Substitutions in a minibinder against a RING-type E3 ubiquitin transferase

The site on this RING-type E3 ubiquitin transferase from Oikopleura dioica posed a problem of mixed chemistry. Its helices presented leucines, methionines and aromatic rings among asparagines, histidines and charged side chains. A binder had to cover the nonpolar surface without leaving polar groups buried and unpaired.

Target sequence: MPNIFDQLHKEGKQLFEAKKYHQARQSFSEALLLSPDDPSMFCCGKILCSMNQANMGQALSDAEEFVGLCPNDFNAHHYLGLVHMSLDNHEDALNALATANRLKLAQDKSYAEFPSEDDDVFV

Starting binder sequence: MRRRRKDGRLSRSARRARARLRQAIEEYYDLFKNFEVDEDEWKEVDELIDDVKEALEDDEESVESIMKKFAKAGLAMLTIILIERLRQ

Folding the sequences together gives this model.
């Protein structure tokens, strides 16, 4: 039997694909209440459910939750930016996109180039 | 919305906003193309991305209008990614 988080994720995806956004969001929210080690996929699901329902106040709250749980995940800031664009919050959207880009570049540099020995030697 | 000059000179803030949006749409598109999607889904997203790219090349297009088009394309792309067609 798959663990509860795998089950809730699959259930949420199936409901989302069936366009049952209210039920899909409940499944993702239930998973988050159980404090998963990696909340990001459930947060993404909640935001997309809210956006597809055109419930933009809820979408903003869900995106802010994602940033709060995963502040260094560039995806959280991309979702926040998308929500702000839909709300005509132009400055907040641009700031979120700039943050997402900065985090993605730092992550890519960390994996693709790894000159950590220079950091240890240099003052 | 502030009136733009006829010679296509945008304000500094408008140029910066457009540059950031160009970068973001390319990041989304690069992510999206790593997933296996059916031909109809791909065509729909590609049309939405083209709308954003066309708006970005039109100096008369407002940043507000470009963001509306971007939001529509982004929602479509991330919705398909959620379905996880590439990874199980």
């Amino acid at each position: 039997m798959p663990n509860i988080f795998d089950q809730l994720h699959k259930e949420g995806k199936q409901l989302f694909e069936a366009k049952k956004y209210h039920q899909a969001r409940q499944s993702f929210s239930e998973a988050l209440l159980l404090s998963p080690d990696d909340p990001s996929m459930f947060c993404c699901g909640k935001i997309l459910c809210s956006m597809n329902q055109a419930n933009m106040g809820q979408a903003l709250s869900d995106a802010e939750e994602f940033v709060g749980l995963c502040p260094n995940d560039f995806n959280a800031h991309h979702y926040l930016g998308l929500v702000h664009m839909s709300l005509d919050n132009h400055e907040d959207a641009l700031n979120a996109l700039a943050t997402a880009n900065r985090l993605k570049l730092a992550q890519d540099k960390s994996y693709a180039e790894f000159p950590s020995e220079d950091d240890d030697v240099f003052v | 919305m502030r009136r733009r000059r006829k010679d296509g000179r945008l304000s500094r803030s408008a140029r910066r906003a457009r540059a950031r949006l160009r970068q973001a749409i390319e990041e989304y598109y690069d992510l999206f193309k790593n997933f296996e999607v059916d031909e109809d889904e791909w065509k729909e997203v590609d049309e939405l991305i083209d709308d954003v790219k066309e708006a970005l090349e039109d100096d008369e297009e407002s940043v507000e209008s470009i963001m509306k088009k971007f939001a529509k394309a982004g929602l479509a792309m991330l919705t398909i990614i959620l379905i996880e067609r590439l990874r199980q």

The 88-residue binder met the site with its first and third helices. All structures described here, and all gains, losses and unchanged outcomes, were computational estimates rather than measurements. Each variant was made from, and compared with, the working design, meaning the best one so far. Target residues are identified as such, and all others belong to the binder.

1. Under Glu64Asp, predicted binding was about the same. Glu64, in helix 3, had rested against target His90. The shorter aspartate added a hydrogen bond to that histidine, but lay near the like charge of target Asp88. The two effects may have cancelled, and the starting sequence remained the working design.

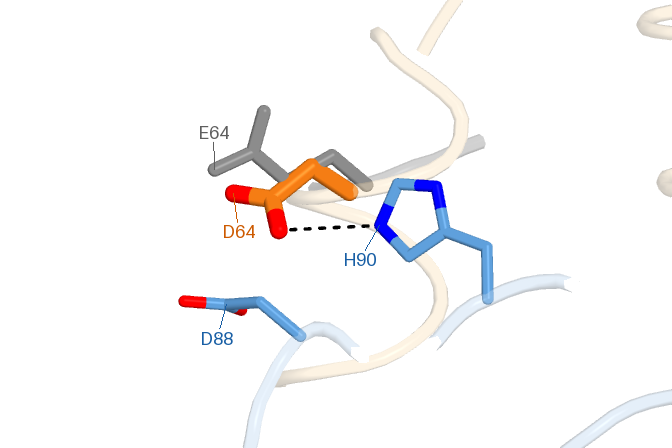
Glu64Asp beside target Asp88 and His90, with the old side chain gray, the new one orange and target residues blue. In every panel, a dashed line is a polar contact in that particular model; some don't hold up in repeat predictions, and the text doesn't count them.

2. The binder was modified through Leu75Ala, and its predicted affinity fell sharply. Leu75, in helix 3, had packed against target Met51, and with alanine there the binder could not be placed reliably. The leucine's nonpolar bulk was probably an anchor, and it was retained.

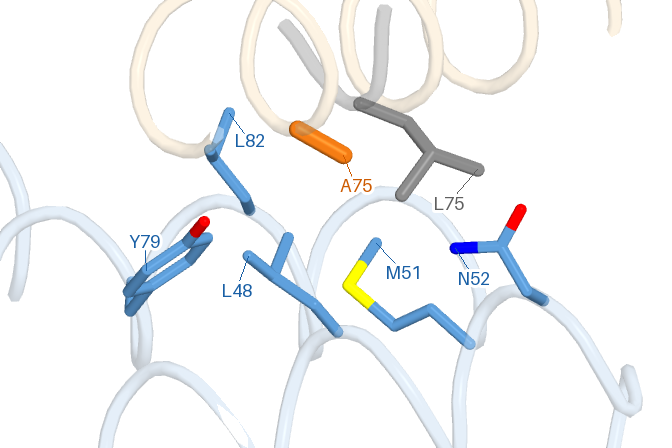
Leu75Ala with target Leu48, Met51, Asn52 and Tyr79.

3. Glu64Leu/Leu78Glu/Ile83Phe seemed to hurt modelled binding badly. Along helix 3, residue 64 moved from target His90 to target Asp88, and residue 83 from target Glu17 to target His9, Lys13 and Phe16. Glu78 hydrogen-bonded to target His78 but gave up leucine's contact with target Leu48. The binder shifted, no single substitution could be blamed, and none was kept.

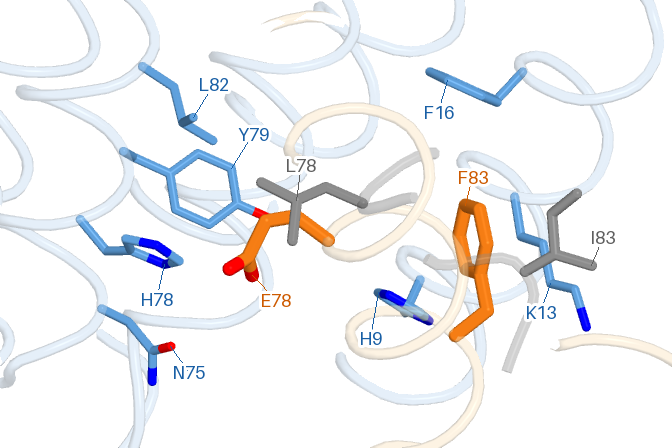
Leu78Glu/Ile83Phe with target His9, Lys13, Phe16, His78 and Tyr79.

4. Applied to helix 3, Gly74Phe/Thr79Met/Leu82Gln was predicted to be strongly detrimental. Where glycine had scarcely reached the target, phenylalanine met target His78, Leu82, Met85 and Leu97. Met79 added contact with target Leu48, while Gln82 lost target Phe16 and Gly45. The new ring may have levered the binder into its altered position, although lost nonpolar packing could also have mattered. The variant was dropped.

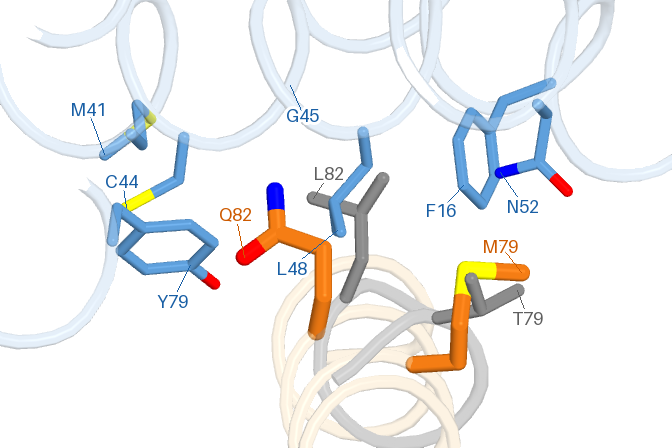
Thr79Met/Leu82Gln with target Phe16, Gly45 and Leu48.

5. Under Arg85Ile, computed binding was worse. The helix 3 arginine had no consistent partner, and isoleucine only grazed target Lys13. Elsewhere, Glu27 lost its hydrogen bond to target Asn101. The local contacts did not explain the decline, and arginine stayed.

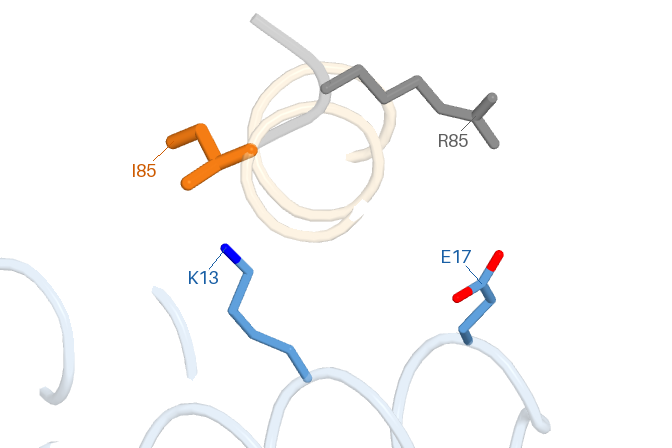
Arg85Ile with target Lys13 and Glu17.

6. With Phe70Leu introduced into helix 3, predicted affinity dropped steeply. Both side chains touched target Met85, but helix 1 contacts rearranged, with Ala17 leaving target Leu94 and Arg20 leaving target Ala98. The aromatic ring, which stayed in the working design, may have helped seat the two helices together on the target.

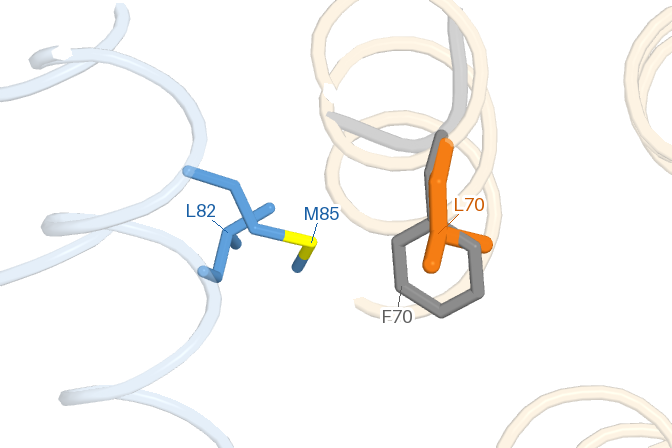
Phe70Leu with target Leu82 and Met85.

7. Glu64Asp/Ala71Glu/Thr79Val appeared very damaging to predicted binding. No dependable arrangement of the complex emerged, and the variant was discarded. Ala71, in helix 3, had lightly touched target Leu82, Met85 and Ser86, so glutamate may have brought charge into a tight, largely nonpolar space. Glu64Asp had been neutral alone, but the other substitutions were not separated.

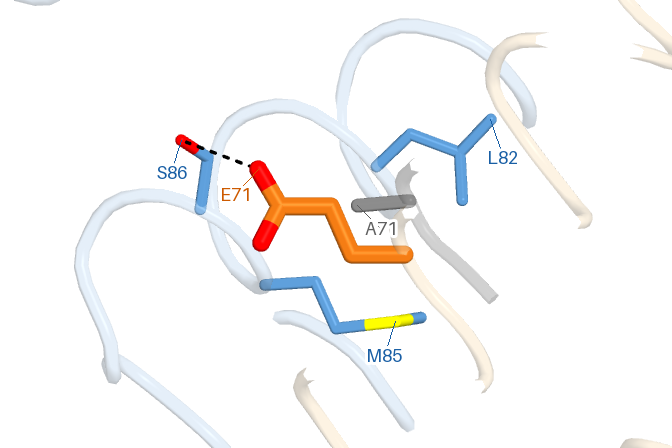
Ala71Glu with target Leu82, Met85 and Ser86.

8. Applied to helix 1, Arg20Glu was predicted to benefit binding. Arginine had lain across target Leu94, Leu97 and Ala98. Glutamate kept the alanine contact and hydrogen-bonded to target Asn101, including through a backbone group. Gln23 gained a bond to the backbone of that asparagine, and Leu21 reached target Leu97. These gains apparently outweighed hydrogen bonds lost by Glu27 and Tyr28, and the variant became the working design.

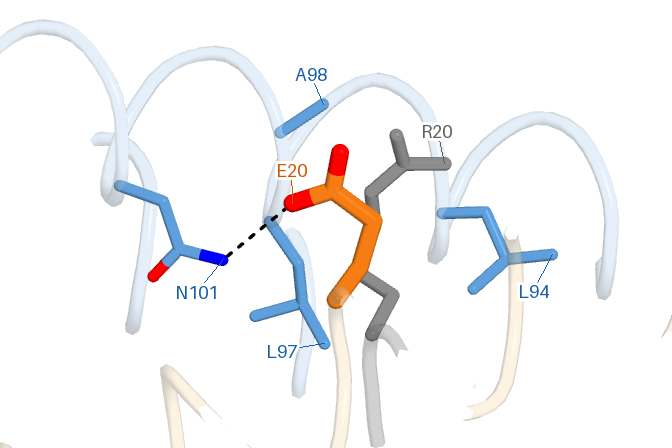
Arg20Glu with target Leu94, Leu97, Ala98 and Asn101.

9. Under Ala17Met, predicted binding was much worse. Methionine touched target Leu94 as alanine had, but further along helix 1 the newly gained contacts of Leu21 and Gln23 disappeared. The longer side chain probably disturbed the seating of the helix, and alanine was kept.

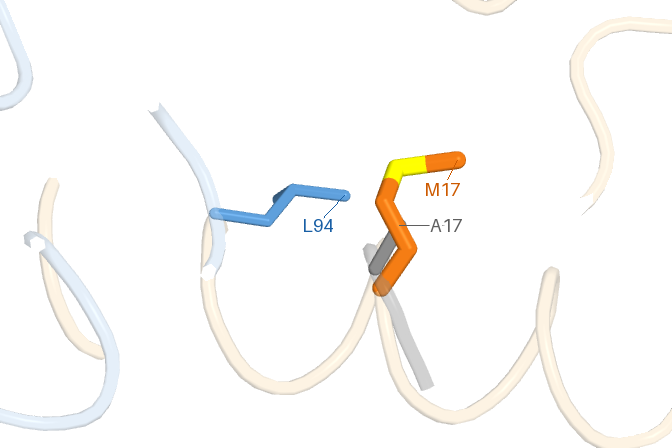
Ala17Met with target Leu94.

10. The binder received Gln23Glu/Leu82Tyr/Leu86Glu, and its computed affinity fell. Tyr82 gave up target Phe16 but packed more widely and hydrogen-bonded with target His9 and Lys13. Neither glutamate held a lasting contact, whereas Gln23 had engaged target Asn101, and Leu86 had met target Lys13. Those losses may have outweighed anything tyrosine offered, and the set was dropped.

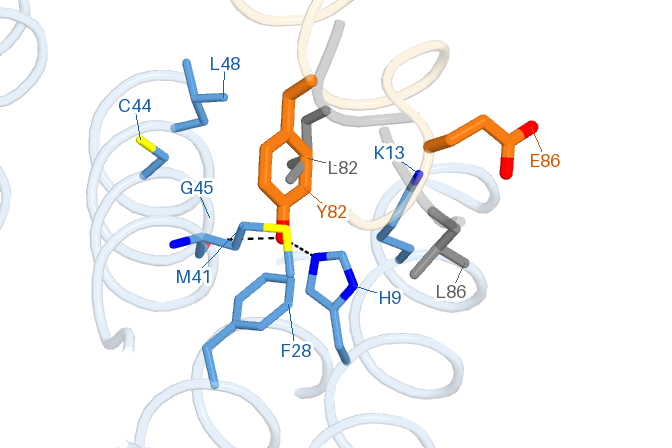
Leu82Tyr/Leu86Glu with target His9, Lys13, Phe28 and Leu48.

11. Glu64Ser/Thr79Asn/Leu82Phe seemed to weaken modelled binding. Ser64 hydrogen-bonded to target His90, Asn79 exchanged packing against target Phe16 for a bond to target Asn52, and Phe82 added target Phe28, Met41 and Gly45. Gln23 lost its bond to the target backbone. With so many apparent gains, the contacts did not clearly explain the result. The working design stood.

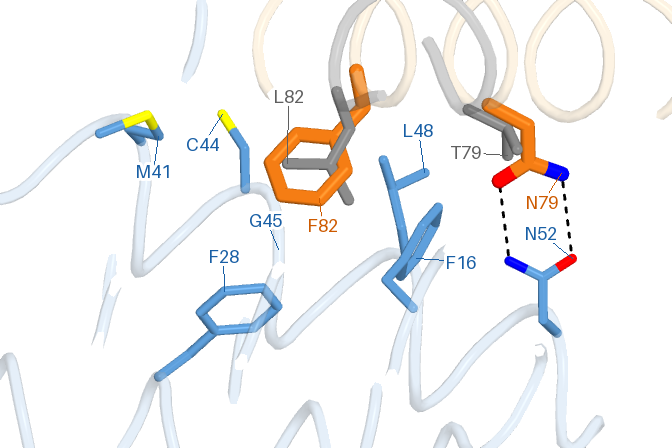
Thr79Asn/Leu82Phe with target Phe16, Phe28, Met41 and Asn52.

12. Applied together, Ala17Tyr/Glu20His/Glu27Leu were predicted to be detrimental. Tyr17 still met target Leu94, but His20 kept only the backbone hydrogen bond with target Asn101. Leu27 removed both a salt bridge to target Lys104 and a like-charge approach to target Asp108. The binder shifted, plausibly through added bulk and lost polar pairing, and nothing was carried forward.

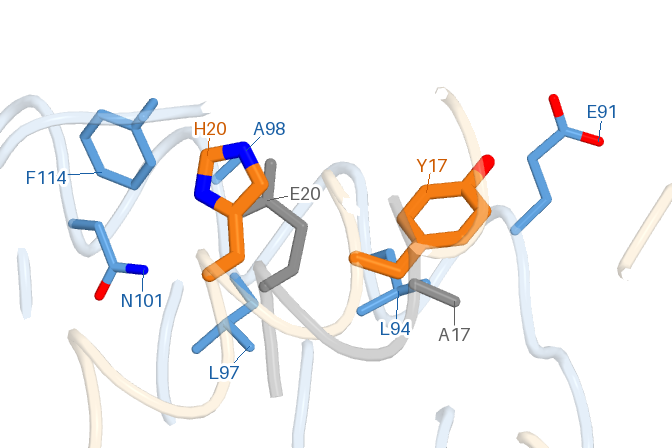
Ala17Tyr/Glu20His with target Leu94, Ala98 and Asn101.

13. Under Ala24Leu, expected binding was far weaker. Leucine still lay against target Leu97, but Leu21 lost that contact, and Glu20 and Gln23 lost their backbone hydrogen bonds with target Asn101. Helix 1 seemed to need a close approach here, and alanine remained.

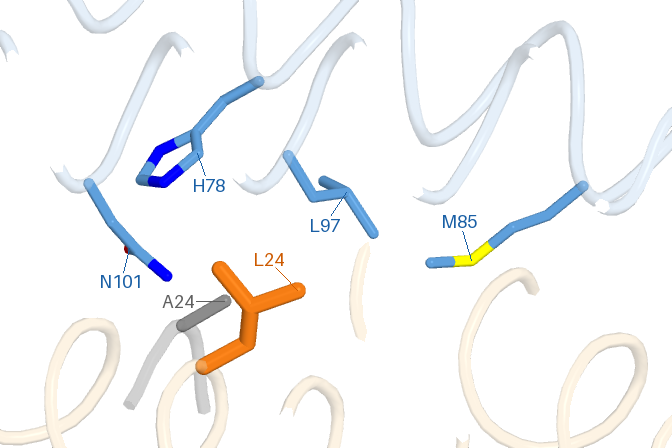
Ala24Leu with target His78, Met85, Leu97 and Asn101.

14. When Gln23Glu was made alone, predicted affinity held steady. Glutamate stayed against target Asn101 but, lacking an amide donor, made no bond to its backbone. That bond therefore looked dispensable, and this substitution alone was unlikely to explain variant 10. Glutamine was retained.

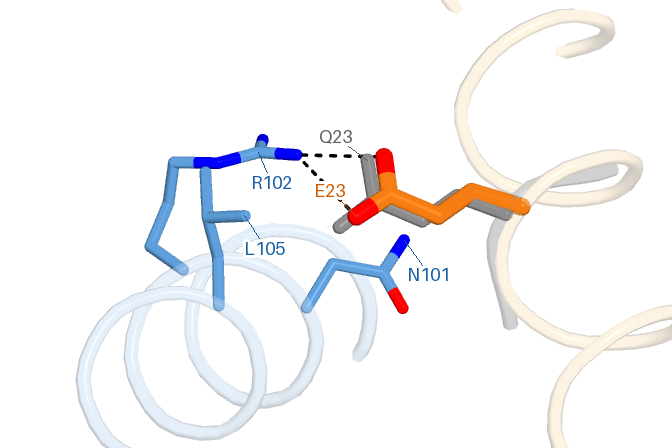
Gln23Glu with target Asn101, Arg102 and Leu105.

15. Ala24Glu/Glu27Tyr/Leu82Val appeared to harm computed binding severely. Glu24 still touched target Leu97, Tyr27 reached target His78 but forfeited the salt bridge, and Val82 exchanged target Phe16 and Leu48 for target Cys44. Helix 1 lost the same contacts as under Ala24Leu, suggesting crowding again, though the other substitutions may have contributed. The variant was discarded.

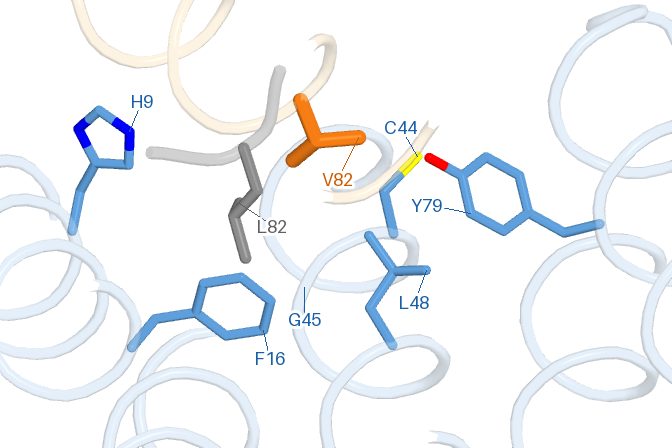
Leu82Val with target Phe16, Cys44 and Leu48.

16. Applied alone, Ala17Tyr was predicted to be highly detrimental. Alanine had fitted against target Leu94, whereas tyrosine left the binder without a trustworthy placement and was not kept. As with methionine, size was the likely difficulty. The milder loss in variant 12 hinted that its shifted position partly accommodated the ring.

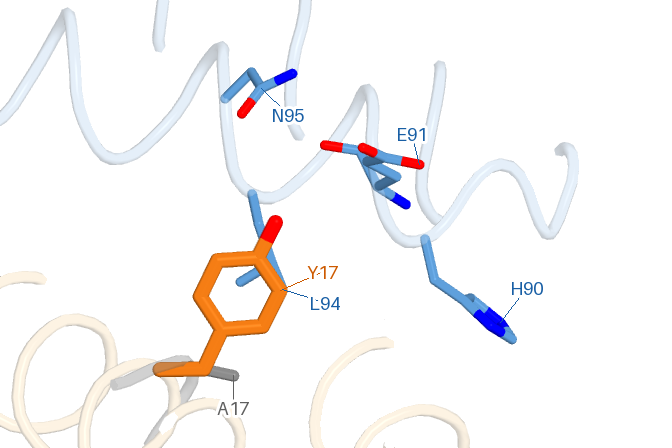
Ala17Tyr laid onto the earlier design's pose, with target His90, Glu91, Leu94 and Asn95.

17. Under Leu31Ile/Leu78Lys/Thr79Asn, predicted binding was better. Ile31, in helix 1, reached target Phe74, where leucine had no stable contact. Lys78 preserved packing against target Leu48 and Tyr79 and added a hydrogen bond to target Asn75, as suits a long carbon chain ending in an amine. Asn79 kept target Phe16 and bonded to target Asn52, a bond also seen in the rejected variant 11. No substitution could take sole credit, and all three entered the working design.

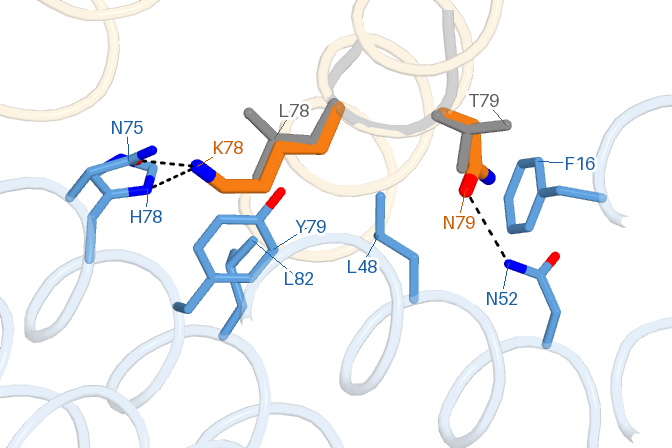
Leu78Lys/Thr79Asn with target Phe16, Leu48, Asn52, Asn75 and Tyr79.

18. The binder was altered through Ala24Tyr, and its predicted affinity fell greatly. Tyrosine kept target Leu97 and reached target His78, but Tyr28 lost that histidine and Lys78 lost its bond to target Asn75. The ring apparently displaced its neighbours, and it was not adopted.

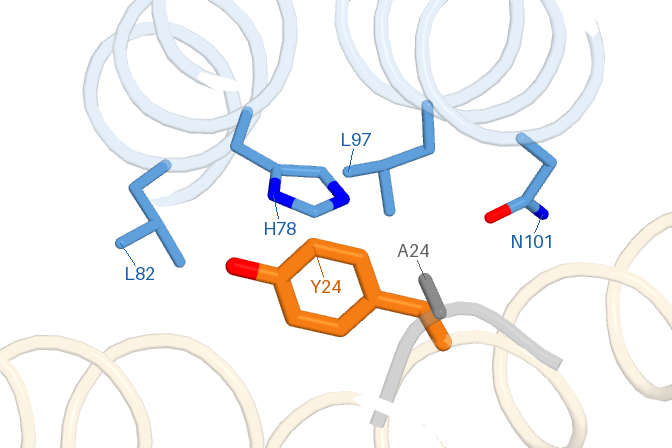
Ala24Tyr with target His78, Leu82, Leu97 and Asn101.

The best design overall was variant 17, carrying Arg20Glu/Leu31Ile/Leu78Lys/Thr79Asn. It was predicted to bind far better than the starting binder, with a confidently modelled interface.

Final binder sequence: MRRRRKDGRLSRSARRARAELRQAIEEYYDIFKNFEVDEDEWKEVDELIDDVKEALEDDEESVESIMKKFAKAGLAMKNIILIERLRQ

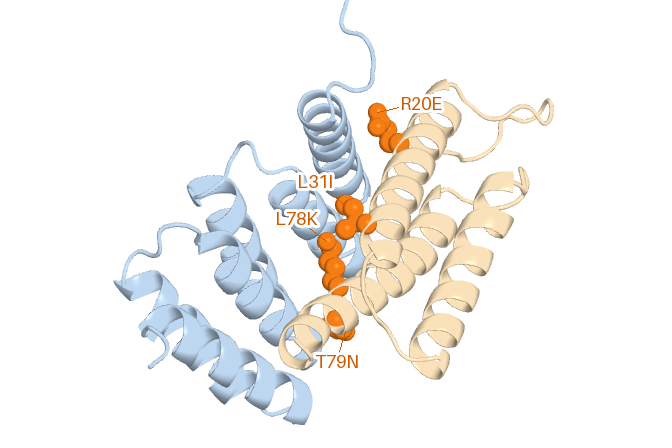
The final complex, with the target pale blue, the binder pale orange and side chains that differ from the start as orange spheres.

On helix 3, the predictions favored a nonpolar core, with Leu75 against target Met51 and Phe70 against target Met85 and Leu97. Shrinking either was computed to be costly. Met67 and Leu82 also packed broadly, although the former was never varied and the latter only in combinations. On helix 1, the predictions favored alanine at positions 17 and 24, facing target Leu94 and Leu97. Every variant that enlarged either fared worse.

Around that core, they favored polar side chains paired with the target's asparagines: Glu20 with target Asn101, Lys78 with target Asn75, and Asn79 with target Asn52. Only Glu20 was supported in isolation, the others having arrived with Ile31. Positions 23 and 64 tolerated conservative changes. Combined variants also cautioned, less firmly, against acids at positions 71 and 78 and a large ring at 74.